Side-chain edits at the interface between a minibinder and ribosomal protein bL12

The target was large ribosomal subunit protein bL12 from Cyanophyceae: MSVQVLEIVEQLKSLSLVETTELVKQIEDTFNIDASRYQIKVPVVTDQITDEKEVESQQTEFDVVLEEVPSNKKIAILKLIRGITGLGLKEAKDFVDSVPQTVKTGIAIAEAEDIKQQLEAVEAKVSLK

The starting design was a helical minibinder of 76 residues: SNLDKAKRKAIKKALRVAKILAKEAEKINPDNPDIDEAKSIIKLLEQGFKQGADLDDIIDILEDLLELIIEIIAAP

This is the structural model for those sequences.
């Protein structure tokens, strides 16, 4: 890493970059992102028996395939794919640009349907195989 | 709403910062393939912003985009 690179980063950091980055951070902190951090501790408020549904399927493992991504919904779908797959930004961008793509393999029907519903809610075309 | 106005202002500033940082990353590490990816993501965010994409989704991607570009700058 060159000394010139560090000097440039420090200059950008010291003035407009820090203010802009802090503003974006403050908006995220004020919003649902903080609620998301507490999610592990809060979702059990109604800690009742979860009804286990009977799962009767001849096929026990399913693949979720993302078939099509509308261009005007690509951002929403990219965010969902990152959450579902755990991919980094670069990998998720490539993922949604190179459809058809398999989102998950070998999962239970309940999880597969949930993923399919989430993606279809933002107008993605999804199939289970 | 006043919150949406603040988010739009923040997004515009963050996109300007991302463009500046991508230019510096290209100077420092011109052959890094992540530079083209970063530029492609900047275009995606600009298009989504104009098309009325969810502002929180744009902000989330912007944060990670800035981190990606800074990593290019910090690479040996």

The site centred on a largely helical patch of the target, where the hydrophobic I75, L78 and L89 lay among the basic K74, K79, R82, K90 and K93, with N72 in an adjoining loop. The binder faced this patch with helices 2 and 3, while its helix 1 touched the target's I8 and T20. All structures and binding outcomes were computed, and none was measured. Each step edited the best design so far, the incumbent, and was compared with it.

The first step changed E to M at position 37, in binder helix 2, and predicted affinity rose. The glutamate had packed against the target's K90, but with its negative charge close to that of the target's D94. Methionine kept the K90 contact and also reached K93, in a shifted pose. The gain plausibly came from removing the repulsion and laying a flexible, nonpolar side chain along the hydrocarbon stems of the lysines. M37 was carried forward.

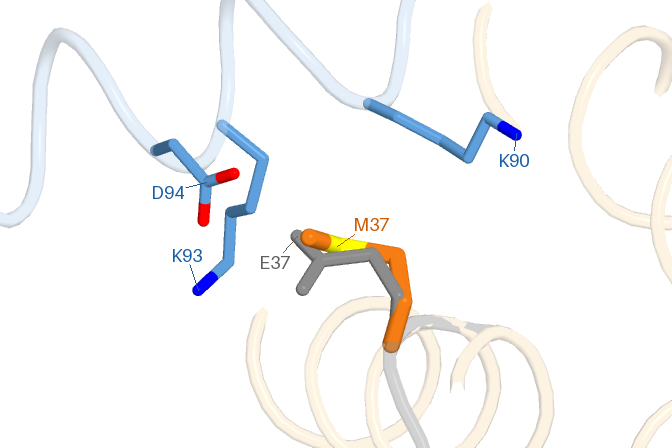
E to M at position 37 beside K90, K93 and D94, with the old side chain in gray, the new one in orange and target residues in blue. In every panel, a dashed line is a polar contact in that particular model; the text goes by what most predictions agree on, which may be fewer bonds.

Step 2, K to R at position 9 in helix 1, left computed binding about the same. The pose shifted, but neither basic side chain made steady contact with the target, and the incumbent stood.

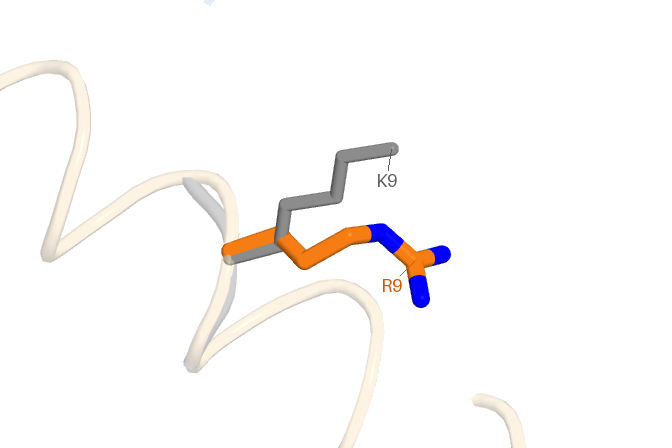
K to R at position 9, with the old binder laid onto the new pose and no target residue near enough to draw.

In step 3, I to V at position 28 made little difference to predicted affinity. This helix 1 residue had no lasting contact with the target before or after losing a methyl group, and the edit was not kept.

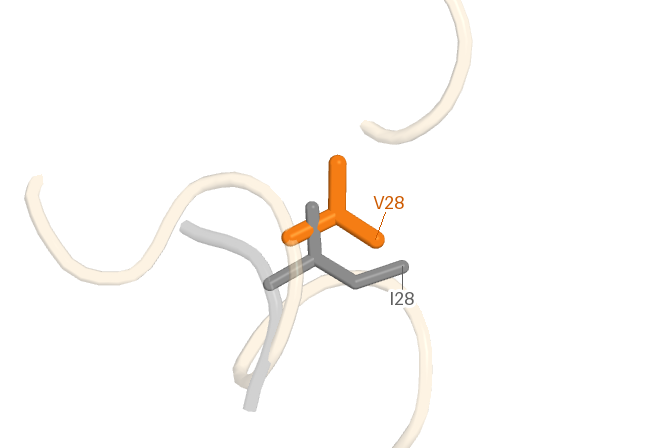
I to V at position 28, with no target residue close enough to show.

Step 4 combined V to T at position 17 with G to N at position 48, and the pair was predicted to boost binding. In helix 1, V17 had no steady contact in the incumbent, whereas threonine packed against the target's I8. In helix 2, G48 had only grazed the target's I75. Asparagine there hydrogen-bonded to the target backbone at S71, K74 and I75 and packed against N72 and I75. The pose shifted, and the binder's L45 also came to rest on I75. A short amide side chain can both donate and accept hydrogen bonds, which suits exposed backbone where a loop enters a helix. Neither edit was tested alone, so the gain belonged to the pair, and both entered the incumbent.

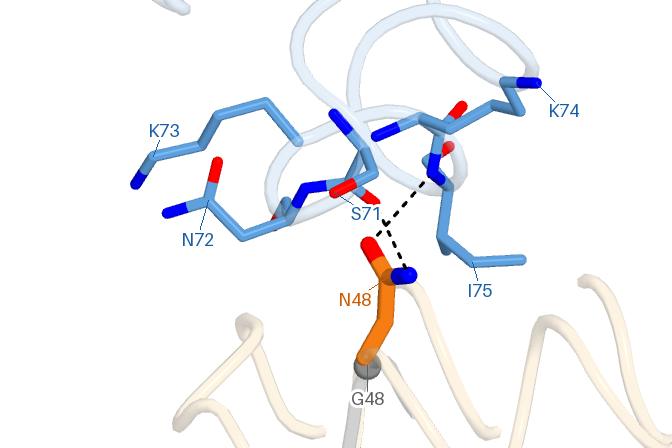
G to N at position 48 beside target residues S71 to I75, with the old binder laid onto the new pose.

Step 5 repeated K to R at position 9 on this new background, and predicted affinity was essentially unchanged. Once again neither residue engaged the target, and the lysine stayed.

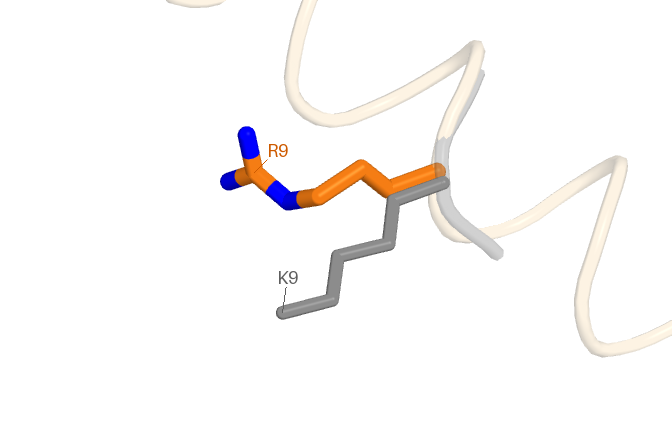
K to R at position 9, with no target residue within drawing range.

With I to L at position 70 in step 6, computed binding held level. Neither isomer at this helix 3 position touched the target consistently, so moving the branch point apparently mattered little. The incumbent was retained.

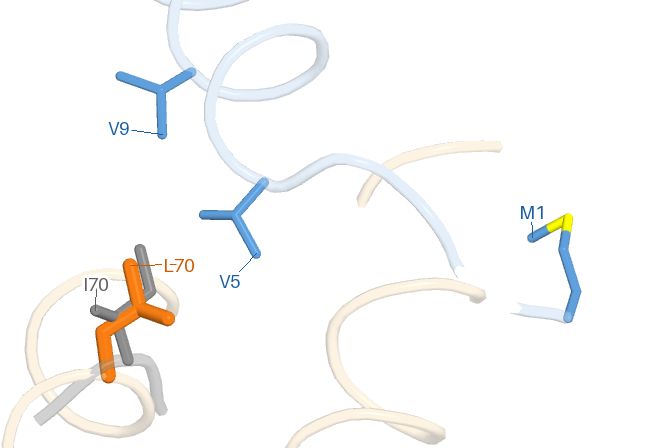
I to L at position 70, shown with the target's M1, V5 and V9.

Step 7 made two edits in helix 3, I to M at position 61 and E to L at position 63, and computed binding went down. I61 had packed against the target's I75, and the longer methionine reached L78 and L89 as well. E63 had only brushed the target's S16, and leucine found no steady partner. However, the pose shifted, the binder's N48 lost its hydrogen bonds to the backbone of K74 and I75, and its D57 no longer packed against K79. The wider hydrophobic contact may have been outweighed by these losses, although the effect could not be assigned to either edit. Both were discarded.

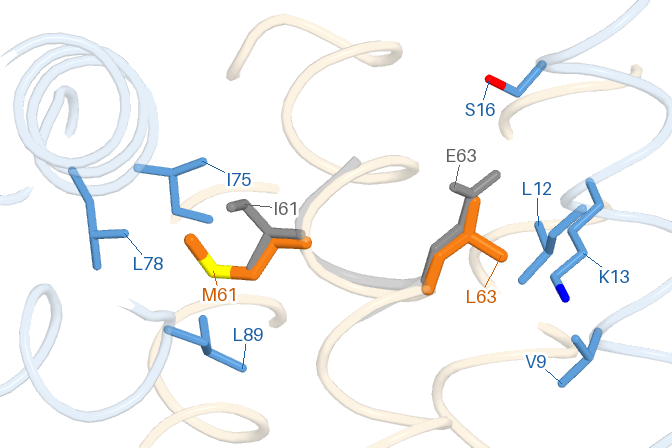
I to M at position 61 and E to L at position 63, with target residues including S16, I75, L78 and L89.

In step 8, I to N at position 61 together with L to Q at position 65 was predicted to diminish binding sharply. In the incumbent, I61 lay against the target's I75 and L65 lightly touched L89. The variant could not be placed on the target with confidence, so its contacts could not be read. Polar amides are costly to bury without hydrogen-bond partners, and these two may have spoiled the hydrophobic face of helix 3 or the binder's own packing. Neither was kept.

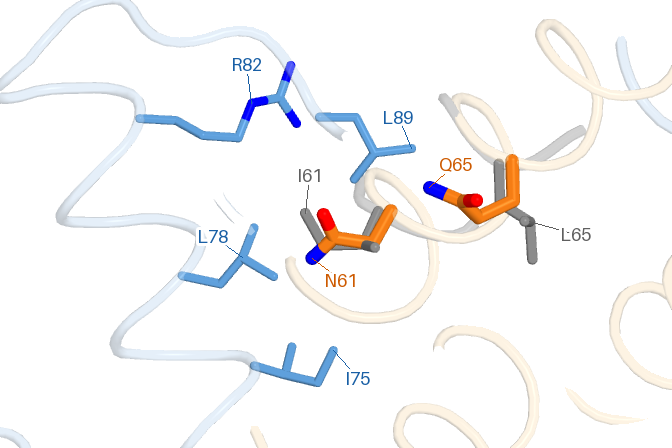
I to N at position 61 and L to Q at position 65, with the variant laid onto the earlier pose beside the target's I75, L78, R82 and L89.

Step 9 paired S to D at position 40 with Q to Y at position 51, both in helix 2, and predicted affinity was lower. S40 had hydrogen-bonded to the target's K93, but aspartate made only glancing contact with that lysine despite their opposite charges. Tyrosine packed against the target's N72, as glutamine had. The lost hydrogen bond offered the most visible explanation, though the tyrosine could also have contributed. The incumbent remained.

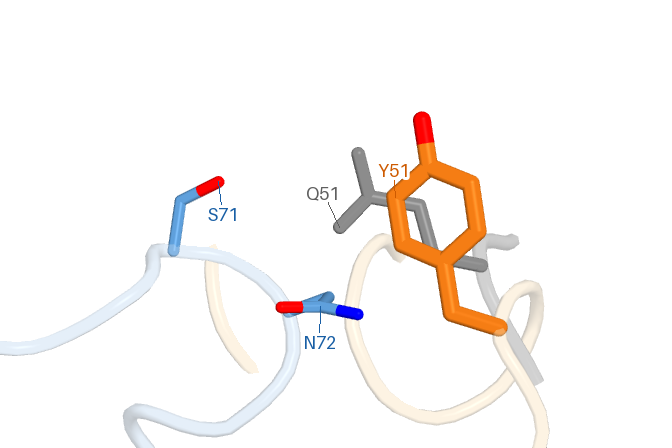
Q to Y at position 51, next to the target's S71 and N72.

Predicted affinity fell steeply in step 10, which changed N to Y at position 48. Tyrosine still packed against the target's I75, but it lost the N72 contact and all of the asparagine's backbone hydrogen bonds. In the shifted pose, the binder's Q51 left N72, its I58 left I75, and its E63 approached the like charge of the target's E28. This single edit suggested that the position needed a compact polar group, for which a bulky ring was a poor substitute. N48 was retained.

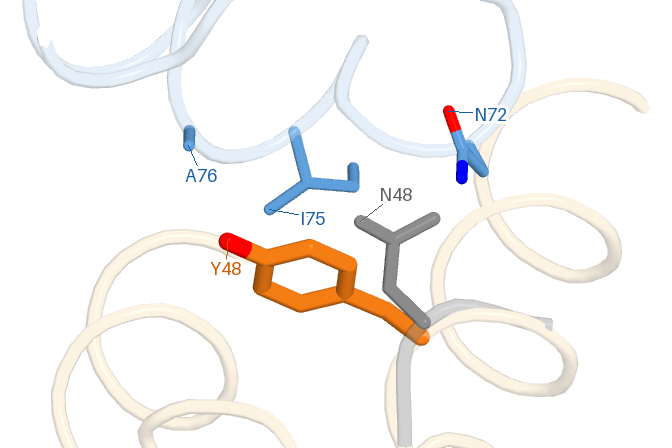
N to Y at position 48 near the target's N72, I75 and A76, with the old binder laid onto the new pose.

Step 11 changed K to M at position 5, with no appreciable effect on computed binding. The edit removed a charge from helix 1 at a position that had no steady target contact in either form, and it was not adopted.

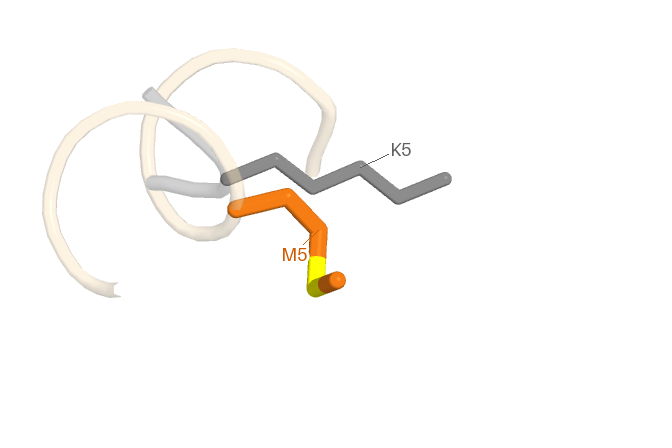
K to M at position 5, with no target residue near enough to appear.

In step 12, I to W at position 41 left predicted affinity far lower. The isoleucine in helix 2 had packed against the target's L89 and K93. Tryptophan kept both, added L78 and hydrogen-bonded to the backbone of L89. Yet the pose shifted and other binder residues lost their packing: D34 on K90, M37 on K93 and I58 on I75. The large indole probably made its own contacts by displacing the surrounding interface, and the isoleucine stayed.

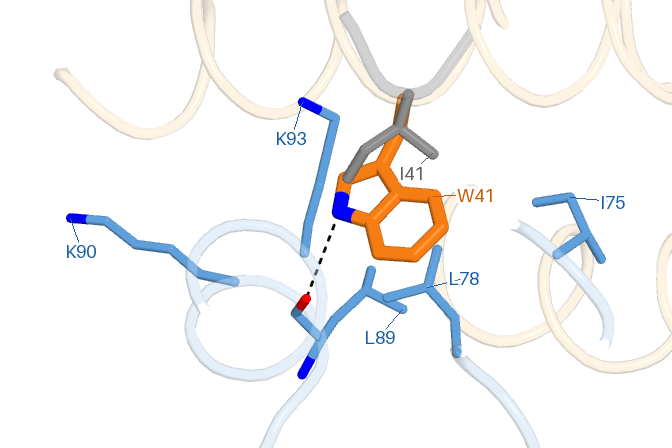
I to W at position 41 among the target's I75, L78, L89, K90 and K93.

Computed binding went down greatly in step 13, on changing L to A at position 68 in helix 3. Leucine had packed against the target's K90, whereas alanine had no steady contact. The binder's D64 also lost its packing on L89, and new contacts from I61 to K79 and L89 did not compensate. The leucine probably covered the stem of K90 and may have supported neighbouring side chains, which a lone methyl group could not do. The edit was rejected.

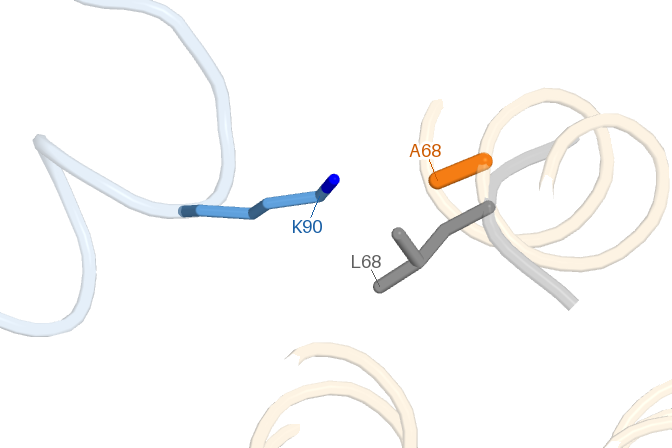
L to A at position 68, opposite the target's K90.

Step 14 introduced E to P at position 63 and L to I at position 65, and predicted affinity barely moved. Position 63 traded a slight touch on the target's S16 for one on E28, while isoleucine packed against L89, which leucine had only skimmed. As the pose shifted, the binder's D57 gained contact with A76, but I58 lost I75 and D64 lost L89. Gains and losses may have cancelled, although the contacts did not explain why a proline was tolerated in helix 3. The incumbent stood.

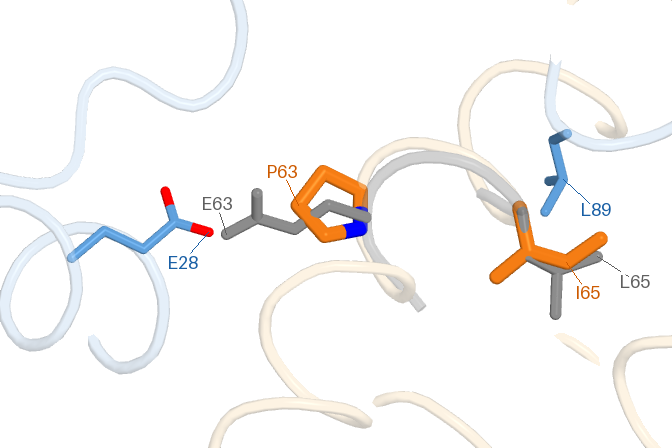
E to P at position 63 and L to I at position 65 with the target's E28 and L89, the old binder laid onto the new pose.

In step 15, Q to N at position 51 and D to S at position 57 were together predicted to diminish binding. Q51 had packed against the target's N72, which the shorter asparagine scarcely reached. D57, in helix 3, had packed against K79 and formed a salt bridge with it, whereas serine only brushed I75, A76 and K79. The pose shifted, costing the binder's D60 its own salt bridge to K79 and I58 its contact with I75, while L3 and K7 in helix 1 met the target's F31. Lost charge pairing at K79 was a plausible cause, but the two edits were not separated, and neither was kept.

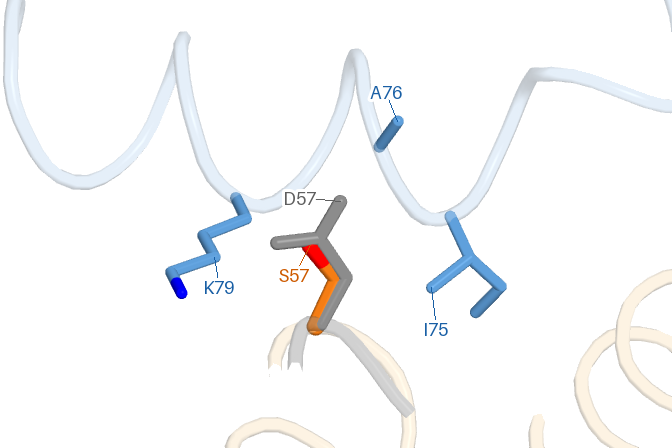
D to S at position 57 beside the target's I75, A76 and K79, with the old binder laid onto the new pose.

Step 16 combined L to I at position 3 with N to Y at position 48, and predicted affinity fell markedly. In helix 1, L3 had just touched the target's E22, and isoleucine made no steady contact. Y48 packed against both N72 and I75 this time, but the backbone hydrogen bonds were again absent. The binder's I58 lost I75, while its D64 gained packing on R82. Because the tyrosine alone had caused a large predicted loss in step 10, it was the likely cause here too. Both edits were discarded.

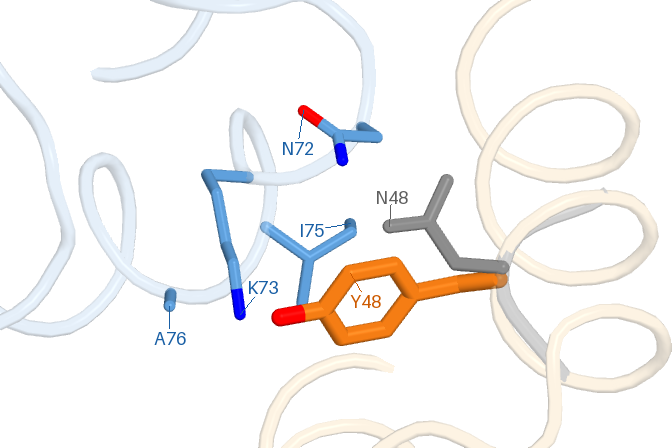
N to Y at position 48 with the target's N72, K73, I75 and A76, the old binder laid onto the new pose.

The best design overall was therefore that of step 4, carrying V to T at position 17, E to M at position 37 and G to N at position 48. Its predicted affinity was far higher than that of the starting design, and its interface was modelled with confidence.

Its sequence was: SNLDKAKRKAIKKALRTAKILAKEAEKINPDNPDIDMAKSIIKLLEQNFKQGADLDDIIDILEDLLELIIEIIAAP

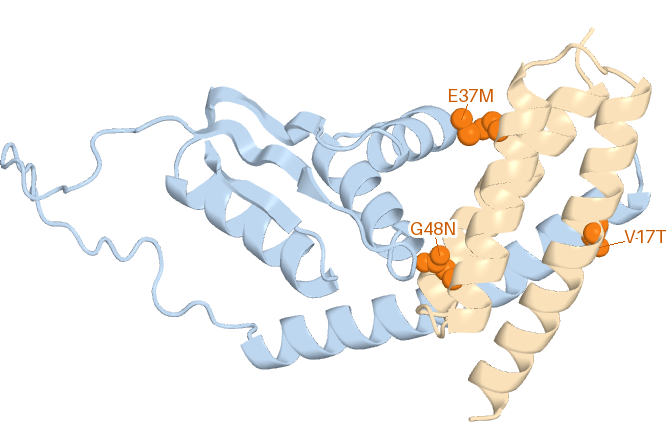
The whole final complex, with the target in pale blue, the binder in pale orange and the side chains that differ from the start as orange spheres.

Taken together, the predictions favored a binder whose helices 2 and 3 covered the target's I75 and L89 with medium-sized aliphatic side chains, at binder positions 41, 44, 45, 58 and 61. Nonpolar M37 and L68 suited the stem of the target's K90. At the loop, the predictions favored a compact asparagine at binder position 48, hydrogen-bonded to the target backbone, with Q51 against N72. Around the rim, the best design paired its D34 with K90, D57 and D60 with K79, D64 with R82, and S40 with K93, while T17 rested on I8. Several of these positions were never varied alone, so their roles rested mainly on modelled contacts.

The predictions disfavored an acid at binder position 37 near the target's D94, large aromatics at 41 or 48, truncation at 68, and polar amides at 61 and 65 together. Paired edits that removed the S40 hydrogen bond or the D57 salt bridge also lowered computed binding, while the edits tried at 5, 9, 28 and 70 were neutral. Extra contacts at one position tended not to help when the established contacts around it were lost.